# Designing a minibinder for Culicoides CSON008033

The target is the CSON008033 protein from Culicoides.

Target sequence: MSEDIKRYFNSLLHKVSGLYCILVTDREGVPLVKVANENAPDALMKKPSQLSIFTQCSDQAGKLHLGKNKSIICMYSNYQIIHLNKLPSLIVTFVGSENCNTGYILSLESQMDKYLDDLRVAVETSS

Starting binder sequence: SMLDEAKVFLPMFTKVENIPIDEDEIEASVSEDEDNRIYTATVRTKDKLPILSLFIDKETGKLETIVFRVEDLN

Modelled complex:
């Protein structure tokens, strides 16, 4: 089950220049799938606060009647983090260099959905 | 308003990143791209550097993307 998605995500790490890590979590931030290469910065991998940004923004968008945001992009000096909203079940996070092609990553969302469907169902049924 | 909405989202990033931003030192504006069907609400520093942008679908009024930008992290 997870071998196909891991294989697909690893192919993305090789295909997308500057992409360091892809992480899929449930809504509570529990890691379900993680792929990373050796270029991923250690300090970034230890940053625990990033999910808090996503959950607060998603909650606030609902309170403001803006629906659910589809994505969040955090652009820092040396890297970027991209969150895709796949709630209620999943959050997909990409970590890449400052020069990583953000628009291309966003364009992959529909292609990713077929790989995420099995994981989404497993999360929803095993709870 | 979209300006007020953009300002509400800013602390969610700045507090988590421990970036002190004074409300007196920011400006907010809304622009409209008719060809792309998007309203953009942007918060900028006094130096005109964009730090937060909300991309909102003009037809549905729903939030598509939030972009947060910080040049330096300590």
């Amino acid at each position: 089950m997870s071998e196909d998605i891991k294989r697909y995500f690893n192919s993305l790490l090789h295909k997308v220049s500057g992409l360091y890590c892809i992480l899929v979590t449930d809504r509570e931030g529990v890691p379900l799938v993680k792929v990373a290469n050796e270029n991923a910065p250690d300090a970034l991998m230890k940053k625990p606060s990033q999910l808090s940004i996503f959950t607060q923004c998603s909650d606030q968008a609902g309170k403001l009647h803006l629906g659910k945001n589809k994505s969040i992009i955090c652009m820092y000096s040396n890297y970027q983090i991209i969150h895709l909203n796949k709630l209620p079940s999943l959050i997909v996070t990409f970590v890449g260099s400052e020069n990583c092609n953000t628009g291309y990553i966003l364009s992959l969302e529909s292609q990713m959905d077929k790989y995420l469907d099995d994981l989404r169902v497993a999360v929803e049924t095993s709870s | 308003s979209m300006l007020d909405e953009a300002k509400v989202f800013l602390p969610m990033f700045t507090k988590v990143e421990n970036i002190p931003i004074d409300e007196d030192e920011i400006e907010a504006s809304v622009s409209e791209d008719e060809d792309n069907r998007i309203y953009t609400a942007t918060v900028r520093t006094k130096d005109k550097l964009p730090i937060l942008s909300l991309f909102i679908d003009k037809e549905t009024g729903k939030l598509e993307t939030i972009v947060f930008r910080v040049e330096d992290l300590n």

All structures and binding changes here are computed predictions, with no measurement to confirm them.

## The pairing strand and the first helix

Round 1 tries E64A, in the binder's fourth strand, and predicted binding is about unchanged. Alanine gives up the salt bridge and side-chain contact with the target's K70 but keeps the backbone hydrogen bonds to K70 and S71. The charge pair therefore looks dispensable. The starting design remains the baseline.

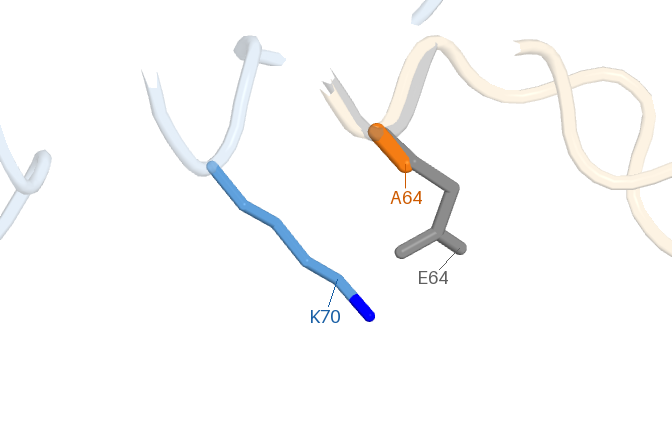
E64A beside the target's K70, with the old side chain in gray, the new one in orange and target residues in blue. These views use one predicted model apiece and draw its polar contacts as dashes; the text goes by what most predictions agree on, which may be fewer bonds.

Round 2 makes F9L in the binder's first helix, and this design is predicted to bind more weakly. The phenylalanine lies against the target's C57, Q60, A61, L64 and L66, while leucine reaches only Q60. The binder's I66 also loses touch with C57. Leucine is hydrophobic too, but seems too small to span this patch, and it is not kept.

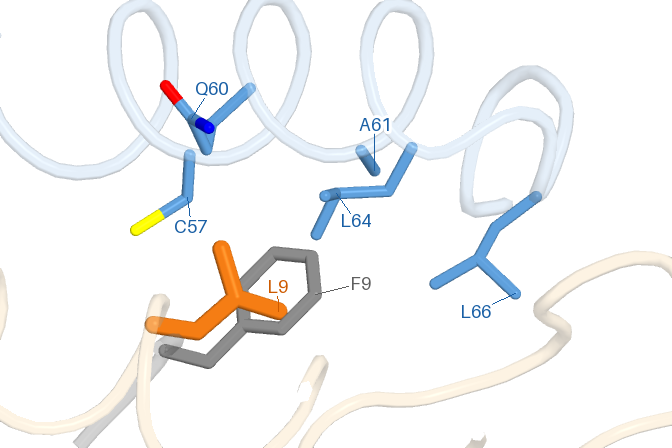
F9L with the target's C57, Q60, A61, L64 and L66.

In round 3, F9N and L63W together score far below the baseline. The binder's loop residue L63 normally touches the target's L66 and N69 and makes a backbone hydrogen bond to L66. The mutant cannot be placed reliably on the target, so its contacts are unknown. A small polar group replacing the ring could be responsible, as could a bulky tryptophan in the loop. Both are dropped.

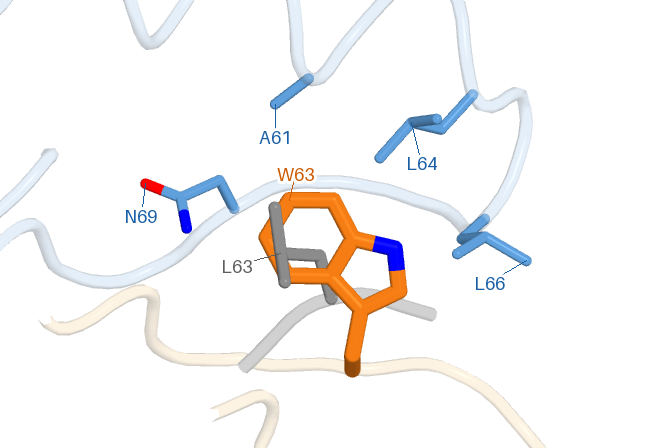
L63W with the target's A61, L64, L66 and N69.

Round 4 pairs F13M, in the first helix, with L63M and is predicted to diminish binding. F13 rests against the target's I53, C57, I72 and C74, whereas methionine finds no consistent partner. M63 keeps leucine's contacts and adds the target's A61. The lost ring is the likelier cause, though the pair cannot prove it, and the baseline stands.

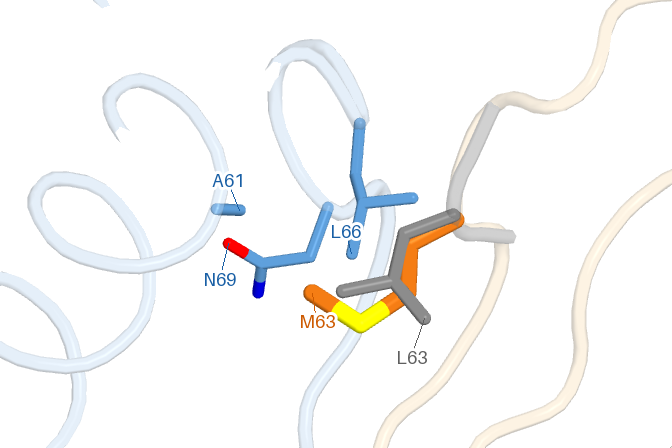
L63M with the target's A61, L66 and N69.

Round 5's strand mutations, I66N and R69F, are predicted to bind much more weakly as a pair and are discarded. Asparagine preserves the backbone bonds to the target's S71 and I73 but loses isoleucine's packing against C57 and I72. The binder's F9 and F13 shed contacts too, while F69 touches the target's M75 just as arginine does. A polar group in a hydrophobic spot is the plausible problem.

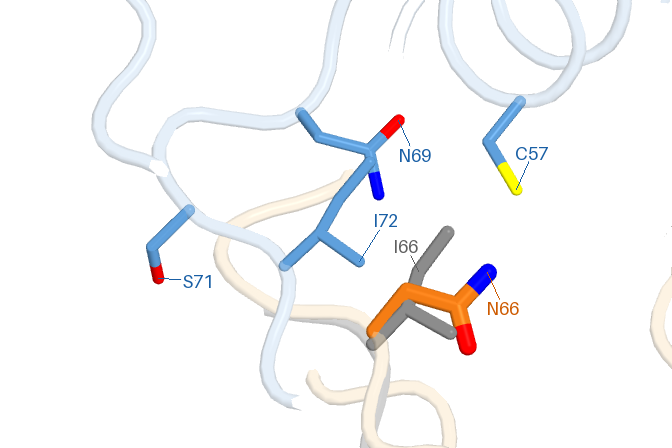
I66N with the target's C57, N69, S71 and I72.

## Around the rim of the interface

Round 6 combines M12T in the first helix with V70Y just past the strand, and scores about level with the baseline. Threonine still meets the target's Q56 and C57 but misses Q60. Tyrosine keeps the backbone bond to the target's M75 and loses contact with Y76, which the binder's F68 now touches. These positions may have some latitude, but neither mutation is adopted.

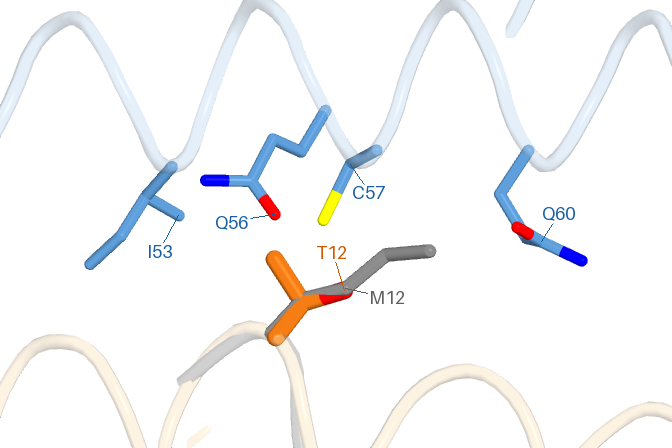
M12T with the target's I53, Q56, C57 and Q60.

With V8N and E71N, round 7 is predicted to bind more tightly and becomes the new baseline. In the first helix, V8 leans on the target's Q60, while asparagine only grazes Q60 and L64. In the binder's final loop, E71 merely brushes the target's S77, whereas N71 settles against Y76 and S77. That closer fit may help, as may a polar residue at the helix edge, but neither mutation is tested alone.

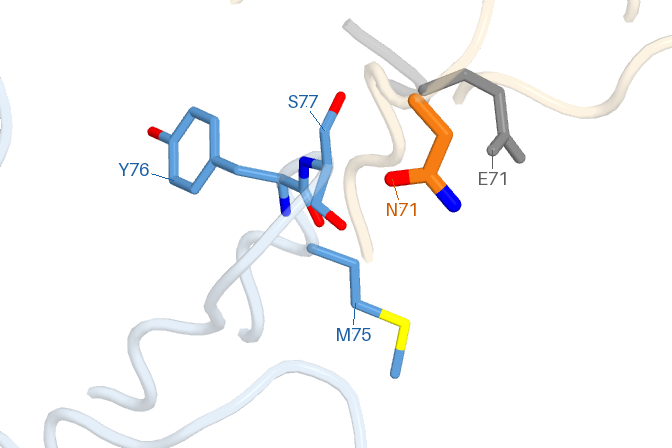
E71N with the target's M75, Y76 and S77.

Round 8 adds E5D, early in the first helix, and is predicted to boost binding. Aspartate keeps the negative charge on a shorter side chain and touches the same target residues, L64 and L66. The contacts do not explain the gain. The baseline now carries E5D, V8N and E71N.

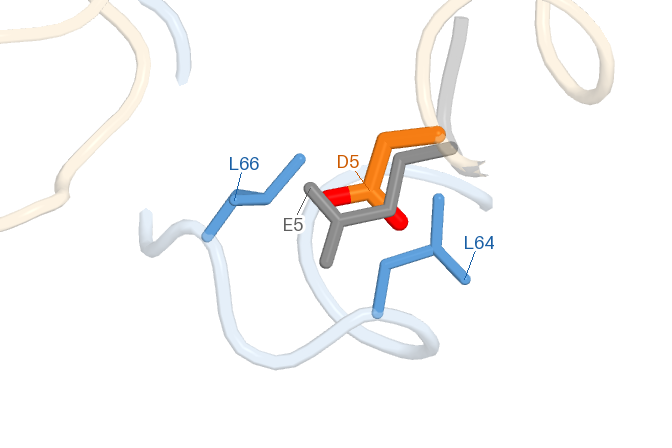
E5D with the target's L64 and L66.

## Along the face of the helix

Round 9 tests F13M with R69K and scores below the baseline, so both are set aside. In this baseline, F13 touches the target's I53, C74 and Y76. Methionine meets I53 and C57 instead, losing the link to the target's strand region, and the binder's E17 loses its salt bridge to K47. K69 retains the contact with the target's M75. As in round 4, suspicion falls on the missing ring, although F13M is again accompanied.

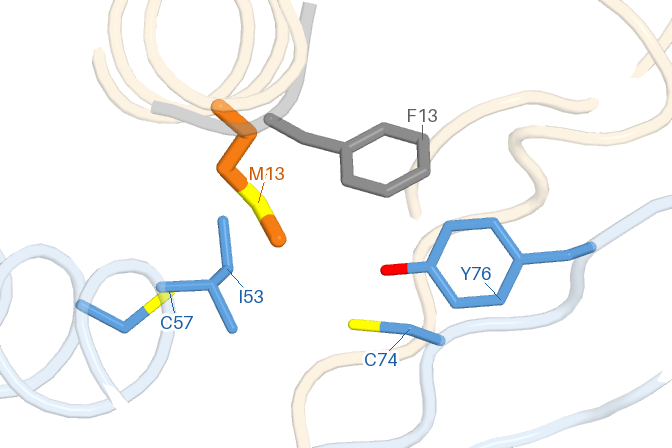
F13M with the target's I53, C57, C74 and Y76.

Round 10 makes F9M alone, and the design is predicted to bind far more weakly. Methionine holds on to the target's C57, Q60 and L64 but lets go of A61 and L66. The binder's F68 also loses C57 and I72. A flexible chain apparently cannot replace the broad, rigid ring, so F9 stays.

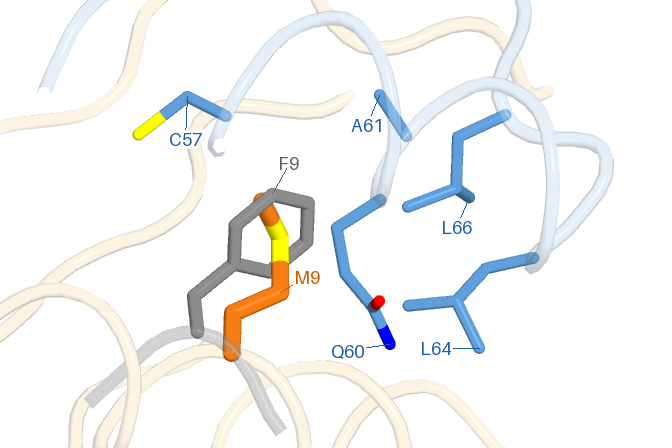
F9M with the target's C57, Q60, A61, L64 and L66.

Round 11 joins F9M to M12L and also scores well below the baseline. L12 reproduces methionine's contacts with the target's Q56, C57 and Q60, while M9 reaches only C57 and Q60. F9M could account for the drop by itself, and M12L does not rescue it. Neither is kept.

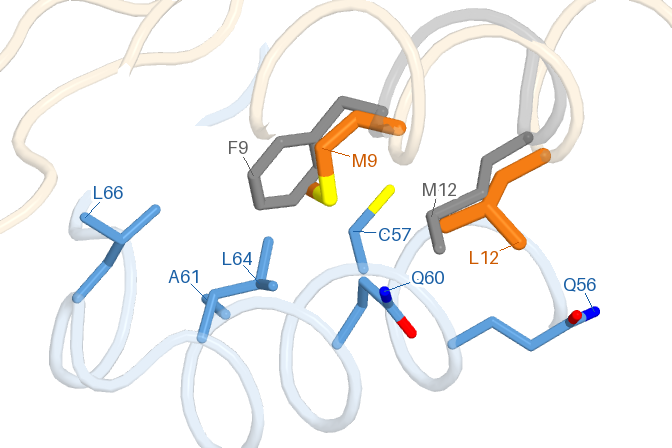
F9M and M12L with the target's Q56, C57, Q60, A61, L64 and L66.

Farther along the helix, round 12 introduces V16L and E17H, which together are predicted to diminish binding. Leucine touches the target's S49 and I53, as valine does. Histidine keeps glutamate's contact with I53 and hydrogen bond to Y76 but loses the salt bridge to K47. The binder's F13 and F68 also rearrange their contacts, so charge, extra bulk or both could matter. The baseline is unchanged.

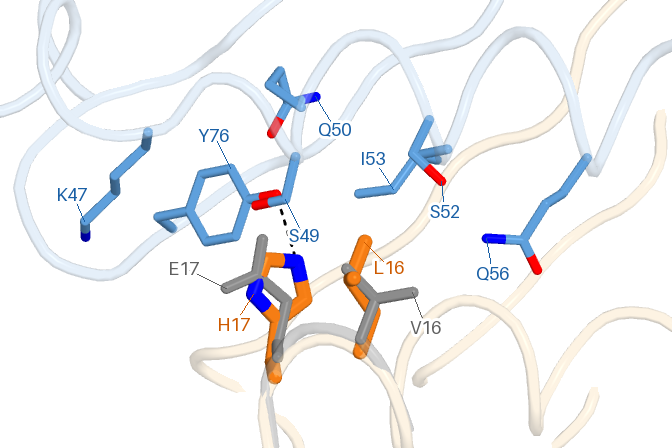
V16L and E17H with target residues including K47, S49, I53 and Y76.

F9M and E64D, in round 13, are predicted to bind much more weakly and go no further. M9 again misses the target's A61 and L66. D64 keeps its backbone bonds and forms a salt bridge to the target's K70, which E64 lacks in this baseline. That charge pair does not appear to make up for the ring.

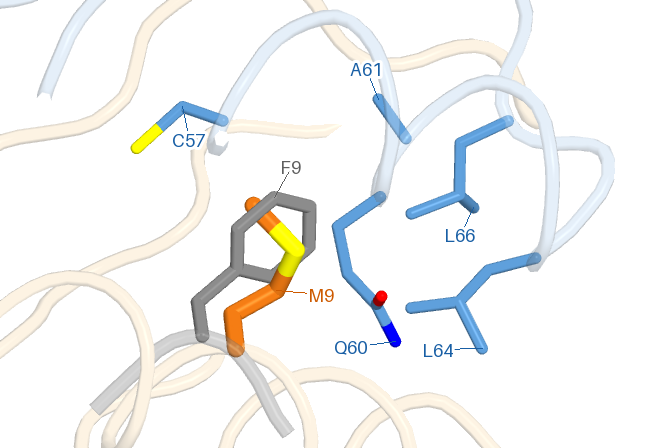
F9M with the target's C57, Q60, A61, L64 and L66.

Round 14 tries E17F, with essentially no change in predicted binding. Phenylalanine loses the salt bridge to the target's K47 and the hydrogen bond to Y76, but lies against I53, C74 and Y76. Hydrophobic packing may offset the polar losses, which suggests that the salt bridge is replaceable. E17 stays in the baseline.

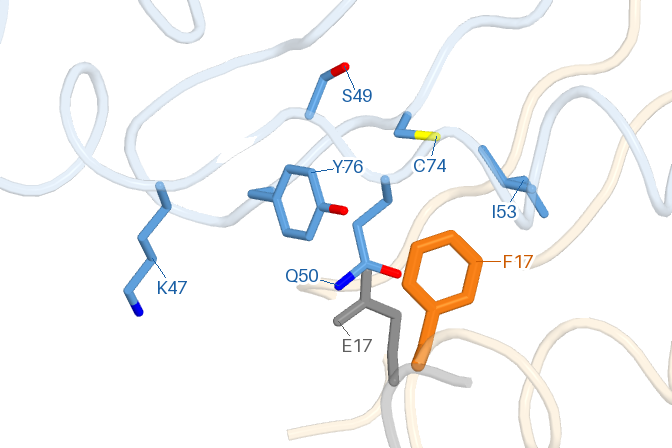
E17F with target residues including K47, I53, C74 and Y76.

Round 15 combines E17Y with the loop mutation K62Y and scores far below the baseline. Y17 hydrogen bonds to the target's Y76 and touches Q50, but has neither glutamate's salt bridge nor the I53 packing shared by glutamate and phenylalanine. Y62 keeps lysine's contact with the target's L66 and adds G67. The tyrosine at 17 may fit poorly, but the one at 62 cannot be cleared, and both are dropped.

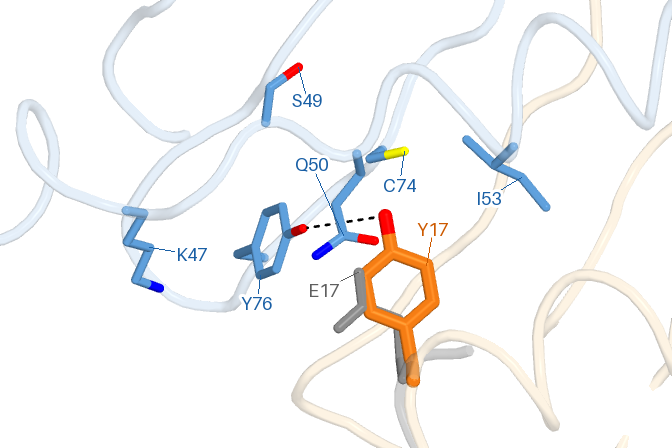
E17Y with target residues including K47, Q50, I53 and Y76.

## Where the strand meets the core

In round 16, F9I and F68W are predicted to diminish binding. Of the target patch covered by F9, isoleucine touches only L64. In the binder's strand, F68 contacts the target's C57, I72 and C74, while tryptophan keeps only C74 and the backbone bonds to I73 and M75. Both replacements seem to fit less well, their shares of the loss are unknown, and neither is kept.

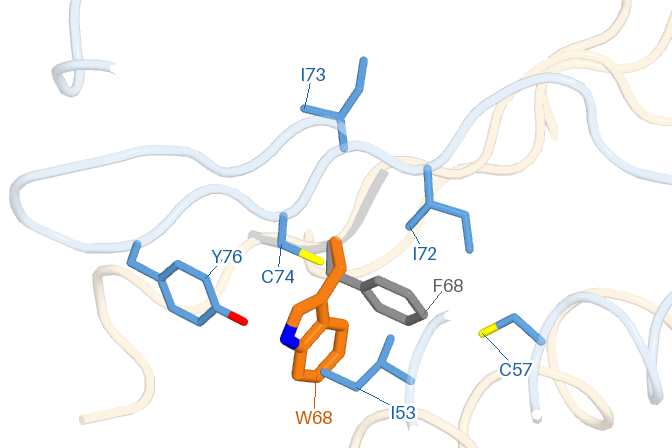
F68W with target residues including C57, I72, I73 and C74.

Round 17 makes F68Y and V70I, and the pair is predicted to bind more weakly than the baseline. Y68 maintains the backbone pairing but loses its packing against the target's C57, I72 and C74. I70 behaves like valine, bonding to the target's M75 backbone and touching Y76. The added hydroxyl at 68 may be unwelcome in this nonpolar spot, and the pair is not adopted.

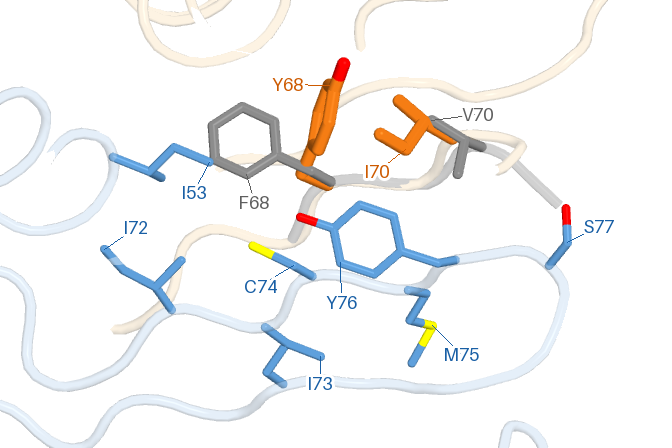
F68Y and V70I with target residues including I72, I73, C74, M75 and Y76.

## What this target wants

The best design overall comes from round 8 and carries E5D, V8N and E71N. It is predicted to bind more tightly than the starting design, with a confidently modelled interface.

Final binder sequence: SMLDDAKNFLPMFTKVENIPIDEDEIEASVSEDEDNRIYTATVRTKDKLPILSLFIDKETGKLETIVFRVNDLN

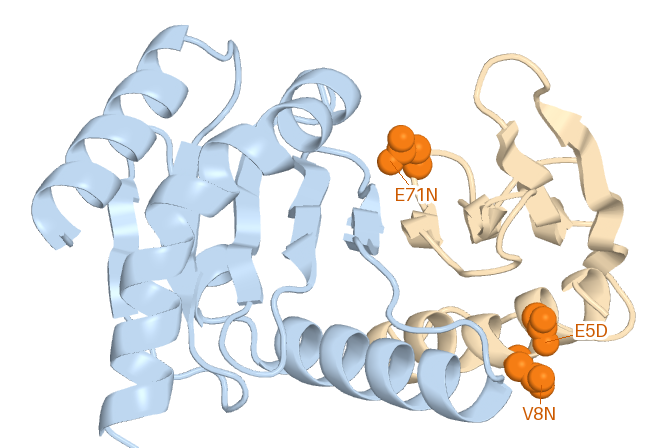
The final complex, with the target in pale blue, the binder in pale orange and the side chains that differ from the start as orange spheres.

The predictions favor a binder strand that pairs through its backbone with the target's K70, S71, I73 and M75, alongside a helix that covers the hydrophobic surface from I53 to L66.

The clearest preference is for phenylalanine at binder position 9, spanning the target's C57, Q60, A61, L64 and L66. Leucine and methionine each score below it, despite being hydrophobic. The predictions also favor keeping phenylalanine at binder positions 13 and 68 and isoleucine at 66, though that evidence comes from paired mutations.

The binder's edges look more flexible. Aspartate is favored over glutamate at position 5, and asparagines at 8 and 71 are favored as a pair. Position 17 accepts glutamate or phenylalanine, and position 64 does about as well without a charge.

The changes to avoid, going by these predictions, are swapping the core rings for aliphatic chains, enlarging the ring at 68, and putting polar groups against the target's C57 and I72. An extra salt bridge at the rim is unlikely to repay lost packing in the core.